# Designing a minibinder against an MmcQ-like protein

The target is an MmcQ-like protein from Alistipes indistinctus.

Target sequence: MDILELREYCLALPLAEETTPFDEMTLVYKVAGKMFLLTDMADFRWINVKCDPDRAVELRDRYAEVKEGYHMNKRHWNTVDMAGNLPEPLIREWILDSYRLVVNSLPRAKRETLLRLLEEDKT

Starting binder sequence: SMTLKEYFLVAFALVKVLLEDRYLNSEDEEVRRKAKKGLKLLEMIGKEAKEFWEEEDVIYAAIGALGNVAVNMLPKEDNEIIDRIMN

A model of the two together, with the target as the first chain:
Amino acid sequence: MDILELREYCLALPLAEETTPFDEMTLVYKVAGKMFLLTDMADFRWINVKCDPDRAVELRDRYAEVKEGYHMNKRHWNTVDMAGNLPEPLIREWILDSYRLVVNSLPRAKRETLLRLLEEDKT
Amino acid sequence: SMTLKEYFLVAFALVKVLLEDRYLNSEDEEVRRKAKKGLKLLEMIGKEAKEFWEEEDVIYAAIGALGNVAVNMLPKEDNEIIDRIMN
């Protein structure tokens, strides 16, 4: 998965927005003002994704490419090495999991709307 | 012990003061250039943190960005001061 494929996937998620809030090269993807993915477009070698805390520890134990969140809350975020041997479908699953975690934290009306839109757009 | 928001405010103020000093007082043109760029980055970081002040994840990322500004835009001796004060 390259940076263009990542961007396409993230922006296809319902109401996802892309910003560069900290410098020109740090991409941040948000839904309803909440971050679900960060990366560096200058040297696309990693992504930060939100993860259930227990699952985050399991993934770090299972995959050499998964580390504690770089510059993020290490309880809730993992850093994924994009230059490793991870299957692309697995990375897509983790991005979607991060998006769902953020959406599940939203007030009921927004949560239900976004989850319905996500189900309609599934591929 | 400091809260996450208190840590951000102290770190932001410290990095800002050091950048301003280098921009105004350094005899090294490259040091002044980096300091000026660092101050522009701090403005962006401050704006994002202010807009999303209640978003803990944003404050975590903003602290990381402050660290990157310090490492990339300030001399080593300034980074040693930051480390001593913040740790």

All structures and outcomes here are computed predictions, and none rests on a binding measurement.

Design 1. L24K + E55D ranks better than the starting binder. Position 24, in binder helix 1, makes no lasting target contact as leucine or lysine. In a binder loop, D55 keeps the salt bridge that E55 makes with target K34, using a shorter side chain. The contacts do not reveal which swap helps. Both are carried forward in what becomes the incumbent, the best design so far.

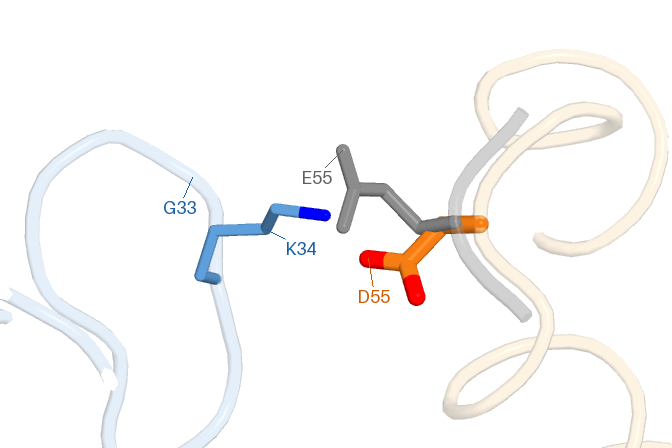
E55D near target G33 and K34, with the old side chain gray, the new one orange and target residues blue. In every panel, a dashed line is a polar contact in that particular model; the text goes by what most predictions agree on, which may be fewer bonds.

Design 2. With Y60R + G64Q, predicted binding is far weaker than the incumbent's. In binder helix 3, Y60 rests against target M72 and N73, while G64 grazes target H71. The variant has no reliable modelled placement, so its contacts are unknown. Losing the aromatic ring could be costly, as could adding a side chain where glycine leaves room.

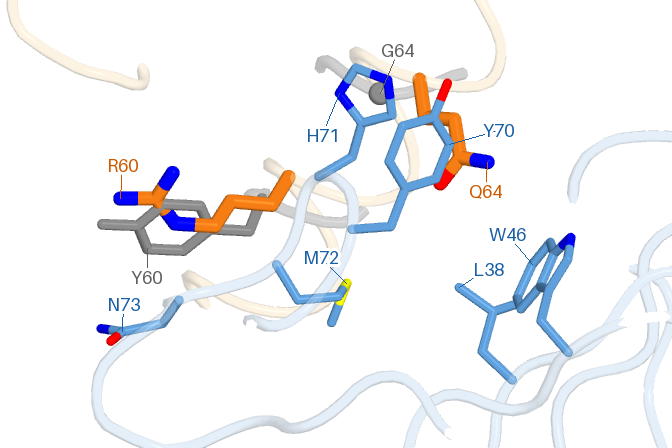
Y60R + G64Q with target Y70, H71, M72 and N73.

Design 3. V58L + Y60F + A61K + A62N ranks far worse. These helix 3 positions ordinarily meet a largely nonpolar target surface: V58 lies against M35, Y60 against M72 and N73, and A61 against F22, which A62 also brushes. No convincing complex emerges. A long, charged lysine seems ill suited to this surface, but any of the swaps may contribute.

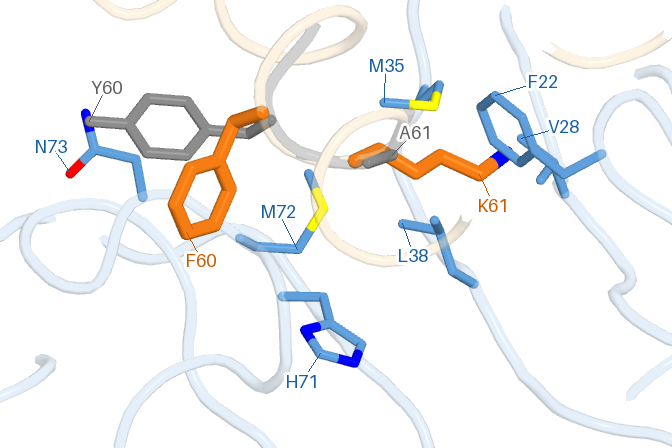
Y60F + A61K, laid onto the earlier design's pose, near target F22, M35, M72 and N73.

Design 4. D55R + A61V + G64L + N68D is predicted to impair binding severely, and its placement is uncertain. Arginine puts a positive charge where binder D55 pairs with target K34. In helix 3, larger side chains replace A61, beside target F22, and G64, near target H71, while N68 turns acidic near target Y70 and H71. Repulsion and crowding are both plausible.

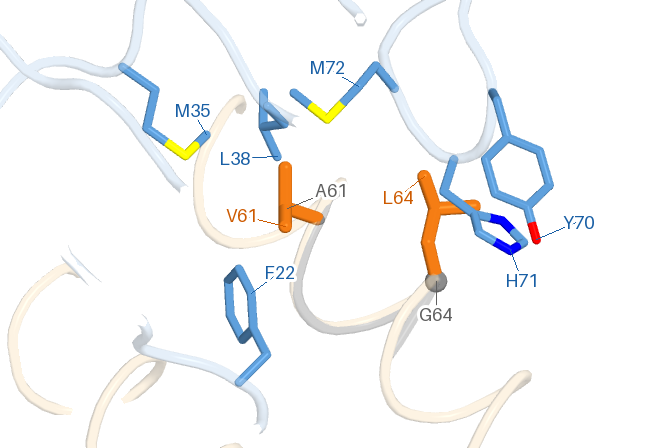
A61V + G64L, laid onto the earlier design's pose, near target F22, Y70 and H71.

Design 5. Predicted affinity is much lower for E48L + Y60T + A62M + A65K. In binder helix 2, E48 contacts target P21 and F22 and forms a salt bridge with target K30, which leucine cannot do. The other swaps remove the ring of binder Y60 and replace small alanines near target F22 with long side chains. Without a trustworthy pose, the loss cannot be apportioned.

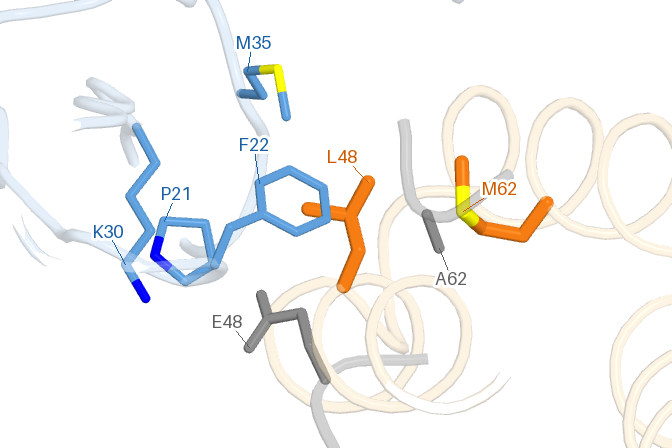
E48L + A62M with target P21, F22, K30 and M35.

Design 6. L41R + M44V + D57M + V58A ranks far below the incumbent and also lacks a dependable pose. Binder L41 and M44, in helix 2, normally lean on target D23, and V58 on target M35. Binder D57, in helix 3, forms a salt bridge with target K50, hydrogen-bonds to W77 and nestles against M72 and W77. Methionine cannot replace those polar interactions, one possible cause among several.

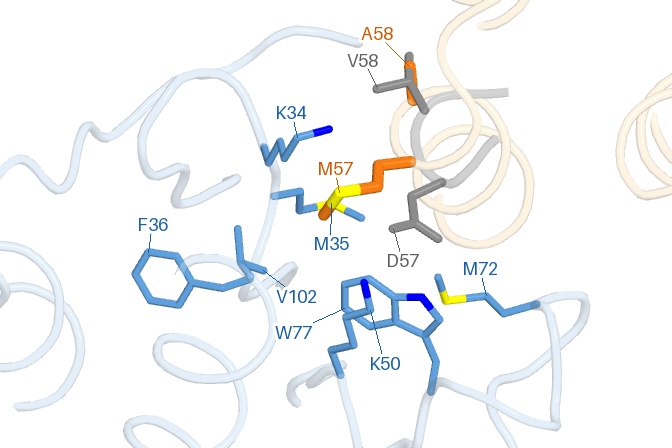
D57M + V58A with target M35, K50, M72 and W77.

Design 7. F52M + D57E is predicted to diminish binding sharply. Binder loop residue F52 only skims target K30 and G33, and methionine skims G33 alone. Binder E57 keeps the salt bridge to target K50 and the hydrogen bond to W77, but loses contact with M72. These differences look small for such a drop; the longer acid may fit less well, though it is not tested alone.

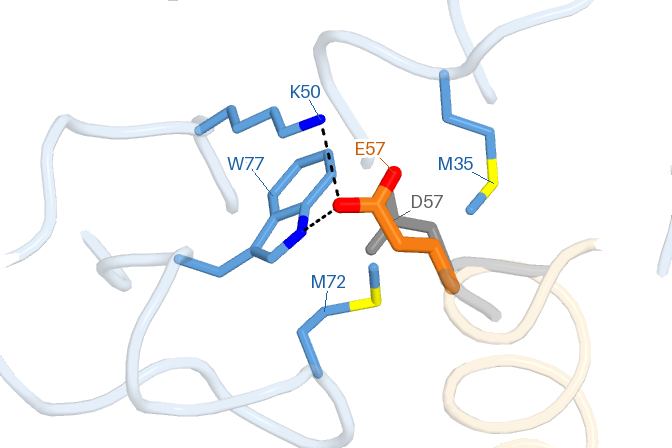
D57E with target M35, K50, M72 and W77.

Design 8. M44R + E48Q + F52L + D55N ranks far worse. Binder R44 gains hydrogen bonds to target T20 and lies against F22 and D23. However, neutral Q48 and N55 give up the salt bridges to target K30 and K34, and L52 loses touch with the target. Binder A62 gains contact with target F22 as V58 leaves M35. The lost charge pairs probably outweigh the gains.

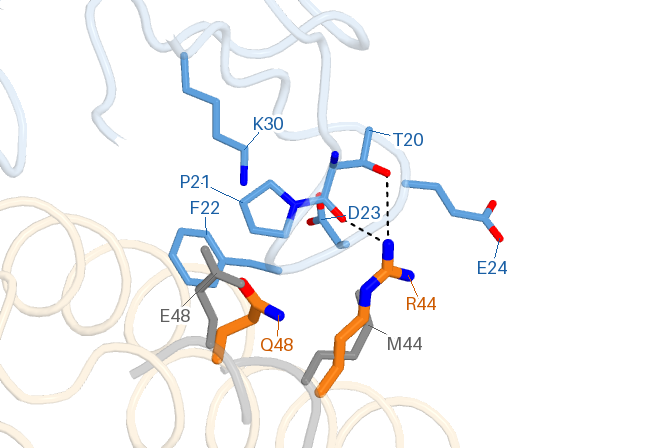
M44R + E48Q with target T20, P21, F22, D23 and K30.

Design 9. For Y60H + A61S, predicted binding is much weaker. Binder H60 still meets target M72 and N73, and S61 still meets F22. A backbone-to-backbone hydrogen bond appears between S61 and target H71, and binder A62 settles against F22. The contacts do not explain the loss, although a hydroxyl at 61 may be hard to bury among nonpolar groups.

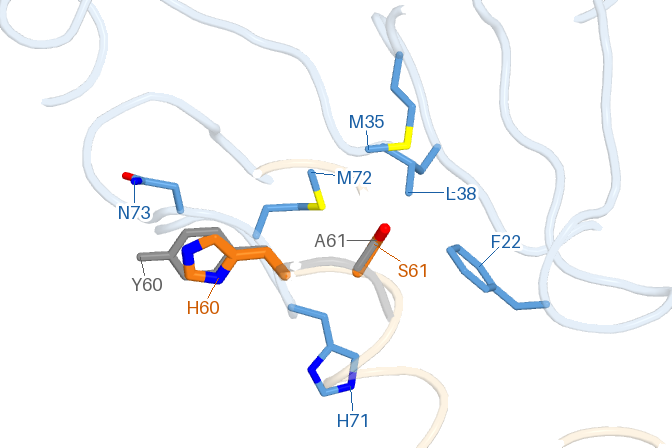
Y60H + A61S with target F22, H71, M72 and N73.

Design 10. L41I + D55N is predicted to impair binding heavily. Binder I41 touches target D23 as leucine does, whereas N55 trades the salt bridge with target K34 for glancing contact with G33 and K34. Asparagine is about the size of aspartate, so the missing charge is the likelier cause.

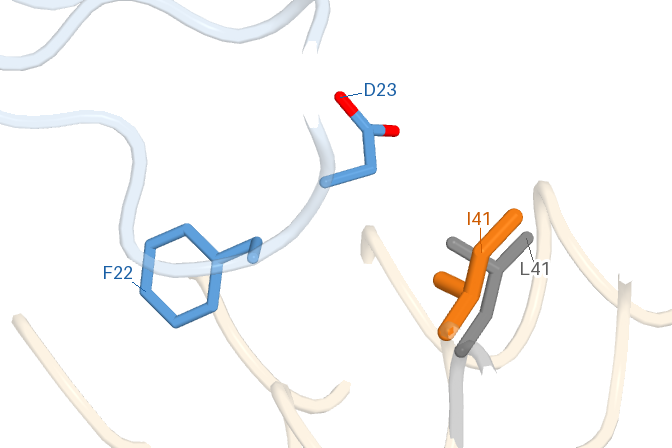
L41I beside target F22 and D23.

Design 11. I45L + A65G ranks worse. In binder helix 2, leucine preserves the contact of I45 with target F22, but glycine at 65 only grazes F22 and D23. Elsewhere, binder K37 gains a salt bridge with target E24, V58 reaches F22 and A61 reaches M35. These gains may not offset the lost methyl group and glycine's tendency to loosen a helix.

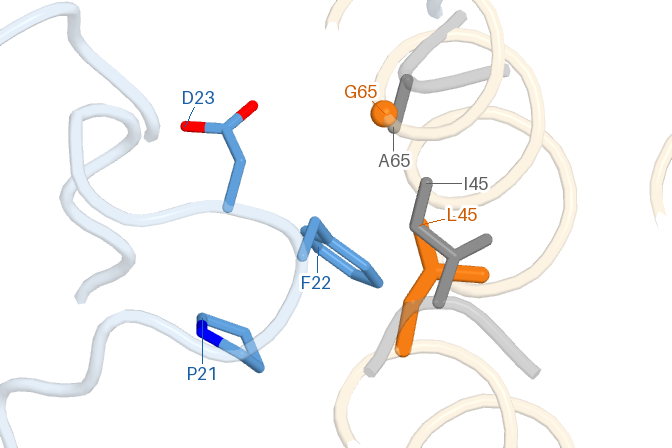
I45L + A65G with target P21, F22 and D23.

Design 12. With I45L + E48G, predicted affinity is far lower, and the binder has no credible placement. Glycine removes the side chain that covers target P21 and F22 and pairs with K30. Since I45L also appears in the milder loss of design 11, suspicion falls on E48G.

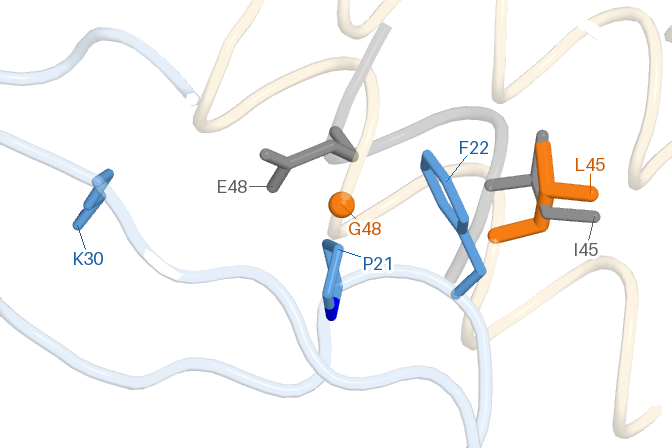
I45L + E48G with target P21, F22 and K30.

Design 13. I45V + D55S ranks far worse. The shorter valine only brushes target P21 and F22, where isoleucine sits firmly against F22. Serine at binder position 55 loses the salt bridge to target K34 and has no stable contact left. Either loss could matter.

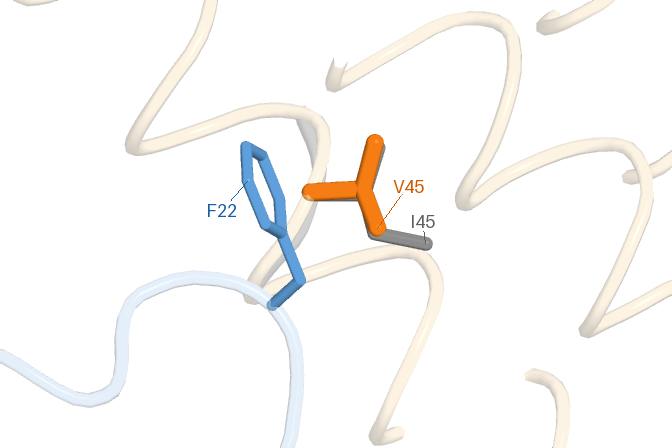
I45V beside target F22.

Design 14. I45Q + D55N is predicted to diminish binding greatly. Binder Q45 stays against target F22 and adds a hydrogen bond to its backbone, and binder A62 also meets F22. As in design 10, though, N55 forms no salt bridge with target K34, and that shared loss may mask any benefit of glutamine.

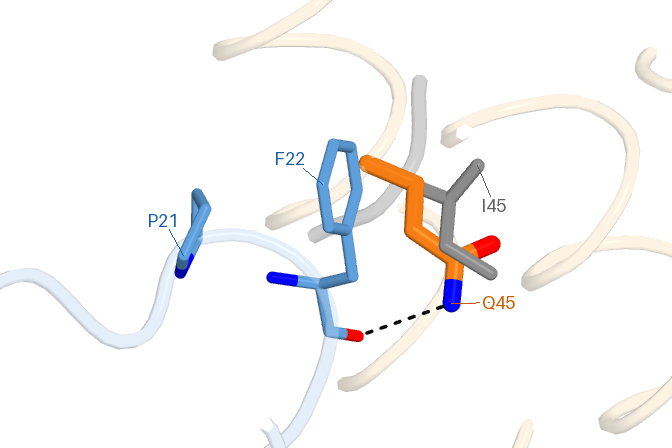
I45Q with target P21 and F22.

Design 15. L41T + I45T is predicted to improve binding. Binder T41 keeps the contact with target D23, while T45 exchanges nonpolar contact with target F22 for a hydrogen bond to its backbone. Binder M44, V58 and A62 now all rest against F22. The smaller threonines may let the helices close around the ring while satisfying a polar backbone group. Both swaps join the incumbent.

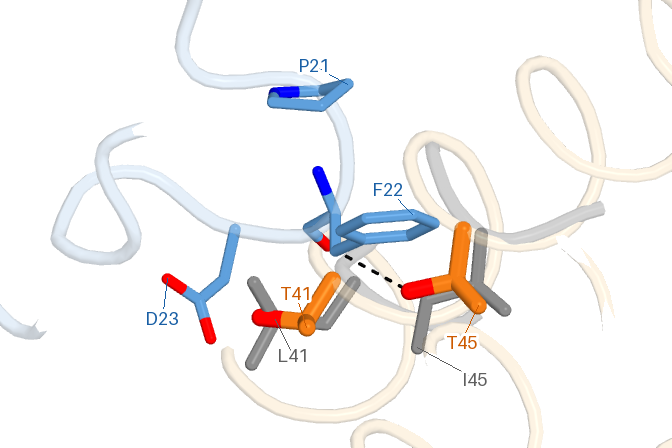
L41T + I45T with target P21, F22 and D23.

Design 16. E48L + D57E ranks far worse than this new incumbent, and its pose is unreliable. Leucine cannot pair with target K30, and glutamate lengthens the side chain that fits among target K50, M72 and W77. Each swap has appeared in an earlier large loss, but neither has been isolated.

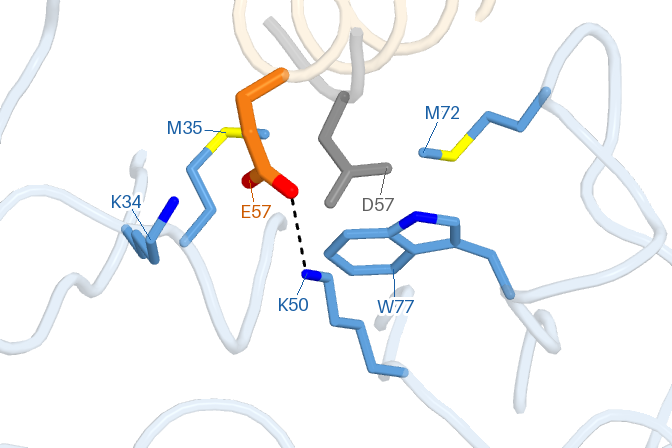
D57E near target K50, M72 and W77.

Design 17. Predicted binding is stronger with D21A + E43K + F52N + V69A. Binder positions 21, 43 and 69, in helices 1, 2 and 3 respectively, make no persistent target contact before or after. N52 skims target K30 and G33 just as phenylalanine does. The contacts leave the gain unexplained, though a polar residue may suit this loop position. All four swaps are carried forward.

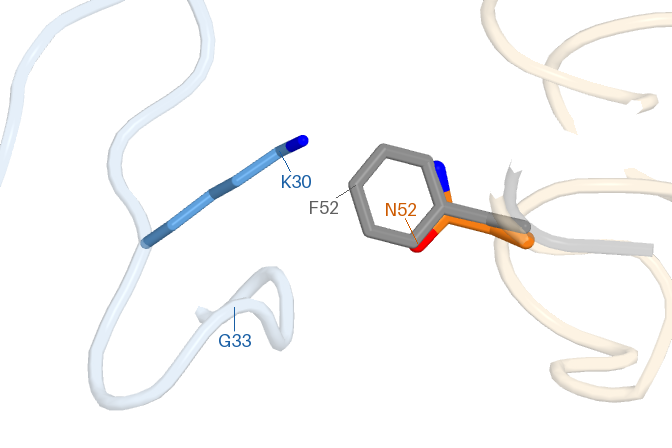
F52N beside target K30 and G33.

Design 18. T41L + A61V ranks far worse. The restored leucine touches target D23 as threonine does. Binder V61 reaches beyond target F22 to M35, L38 and M72, but neighbors lose their hold: binder D57 leaves M72, A65 leaves F22, and N68 loses a hydrogen bond to target Y70. The branched valine may prop helix 3 away from the target, although the reversal at 41 could also contribute.

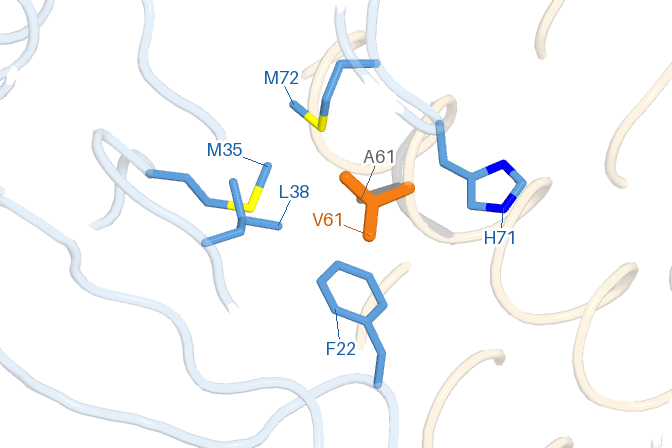
A61V with target F22, M35, L38 and M72.

Design 19. A61P + A62V is predicted to impair binding substantially. Both new residues touch target F22, and P61 also reaches L38 and M72. Meanwhile binder E48 loses its salt bridge with target K30, D57 parts from M72, and V58 from M35. Added bulk, or proline's distortion of the helix, may displace the binder.

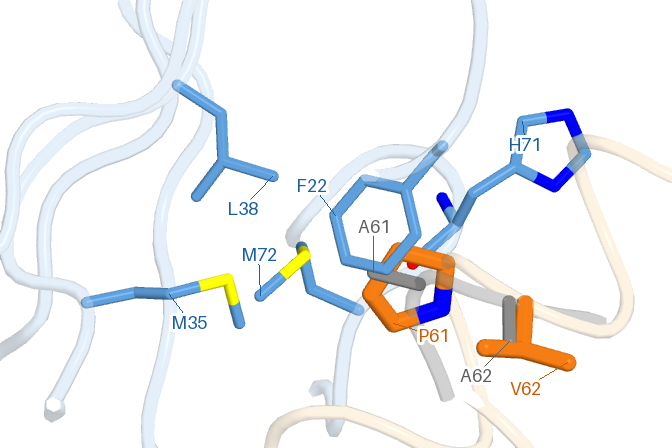
A61P + A62V with target F22, M35, L38 and M72.

The best design overall is design 17, which ranks far better than the start and has a confidently predicted interface. It carries D21A + L24K + L41T + E43K + I45T + F52N + E55D + V69A.

Final binder sequence: SMTLKEYFLVAFALVKVLLEARYKNSEDEEVRRKAKKGLKTLKMTGKEAKENWEDEDVIYAAIGALGNAAVNMLPKEDNEIIDRIMN

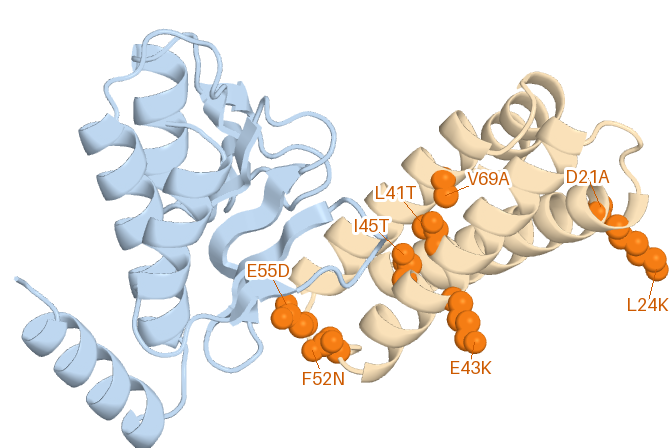
The final complex, with the target pale blue, the binder pale orange and side chains that differ from the start as orange spheres.

The predictions favor a binder whose helices 2 and 3 enclose target F22, using M44, E48, V58 and the alanines at 61, 62 and 65. Threonines at 41 and 45 are favored as a pair, with T45 hydrogen-bonding to the F22 backbone. Binder Y60 covers target M72 and N73, N68 hydrogen-bonds to target Y70 and H71, and K40 pairs with target E24.

They also favor acids facing the target's lysines: binder E48 for K30, D55 for K34, and D57 for K50 and the neighboring W77. Every design that removes one of these charges, lengthens D57, or replaces Y60 or A61 ranks far worse. Because swaps always come in groups, these are patterns rather than isolated effects. They argue for keeping the acids and the tyrosine, and for avoiding bulk or charge where helix 3 lies close to target F22, even when a larger side chain adds contacts of its own.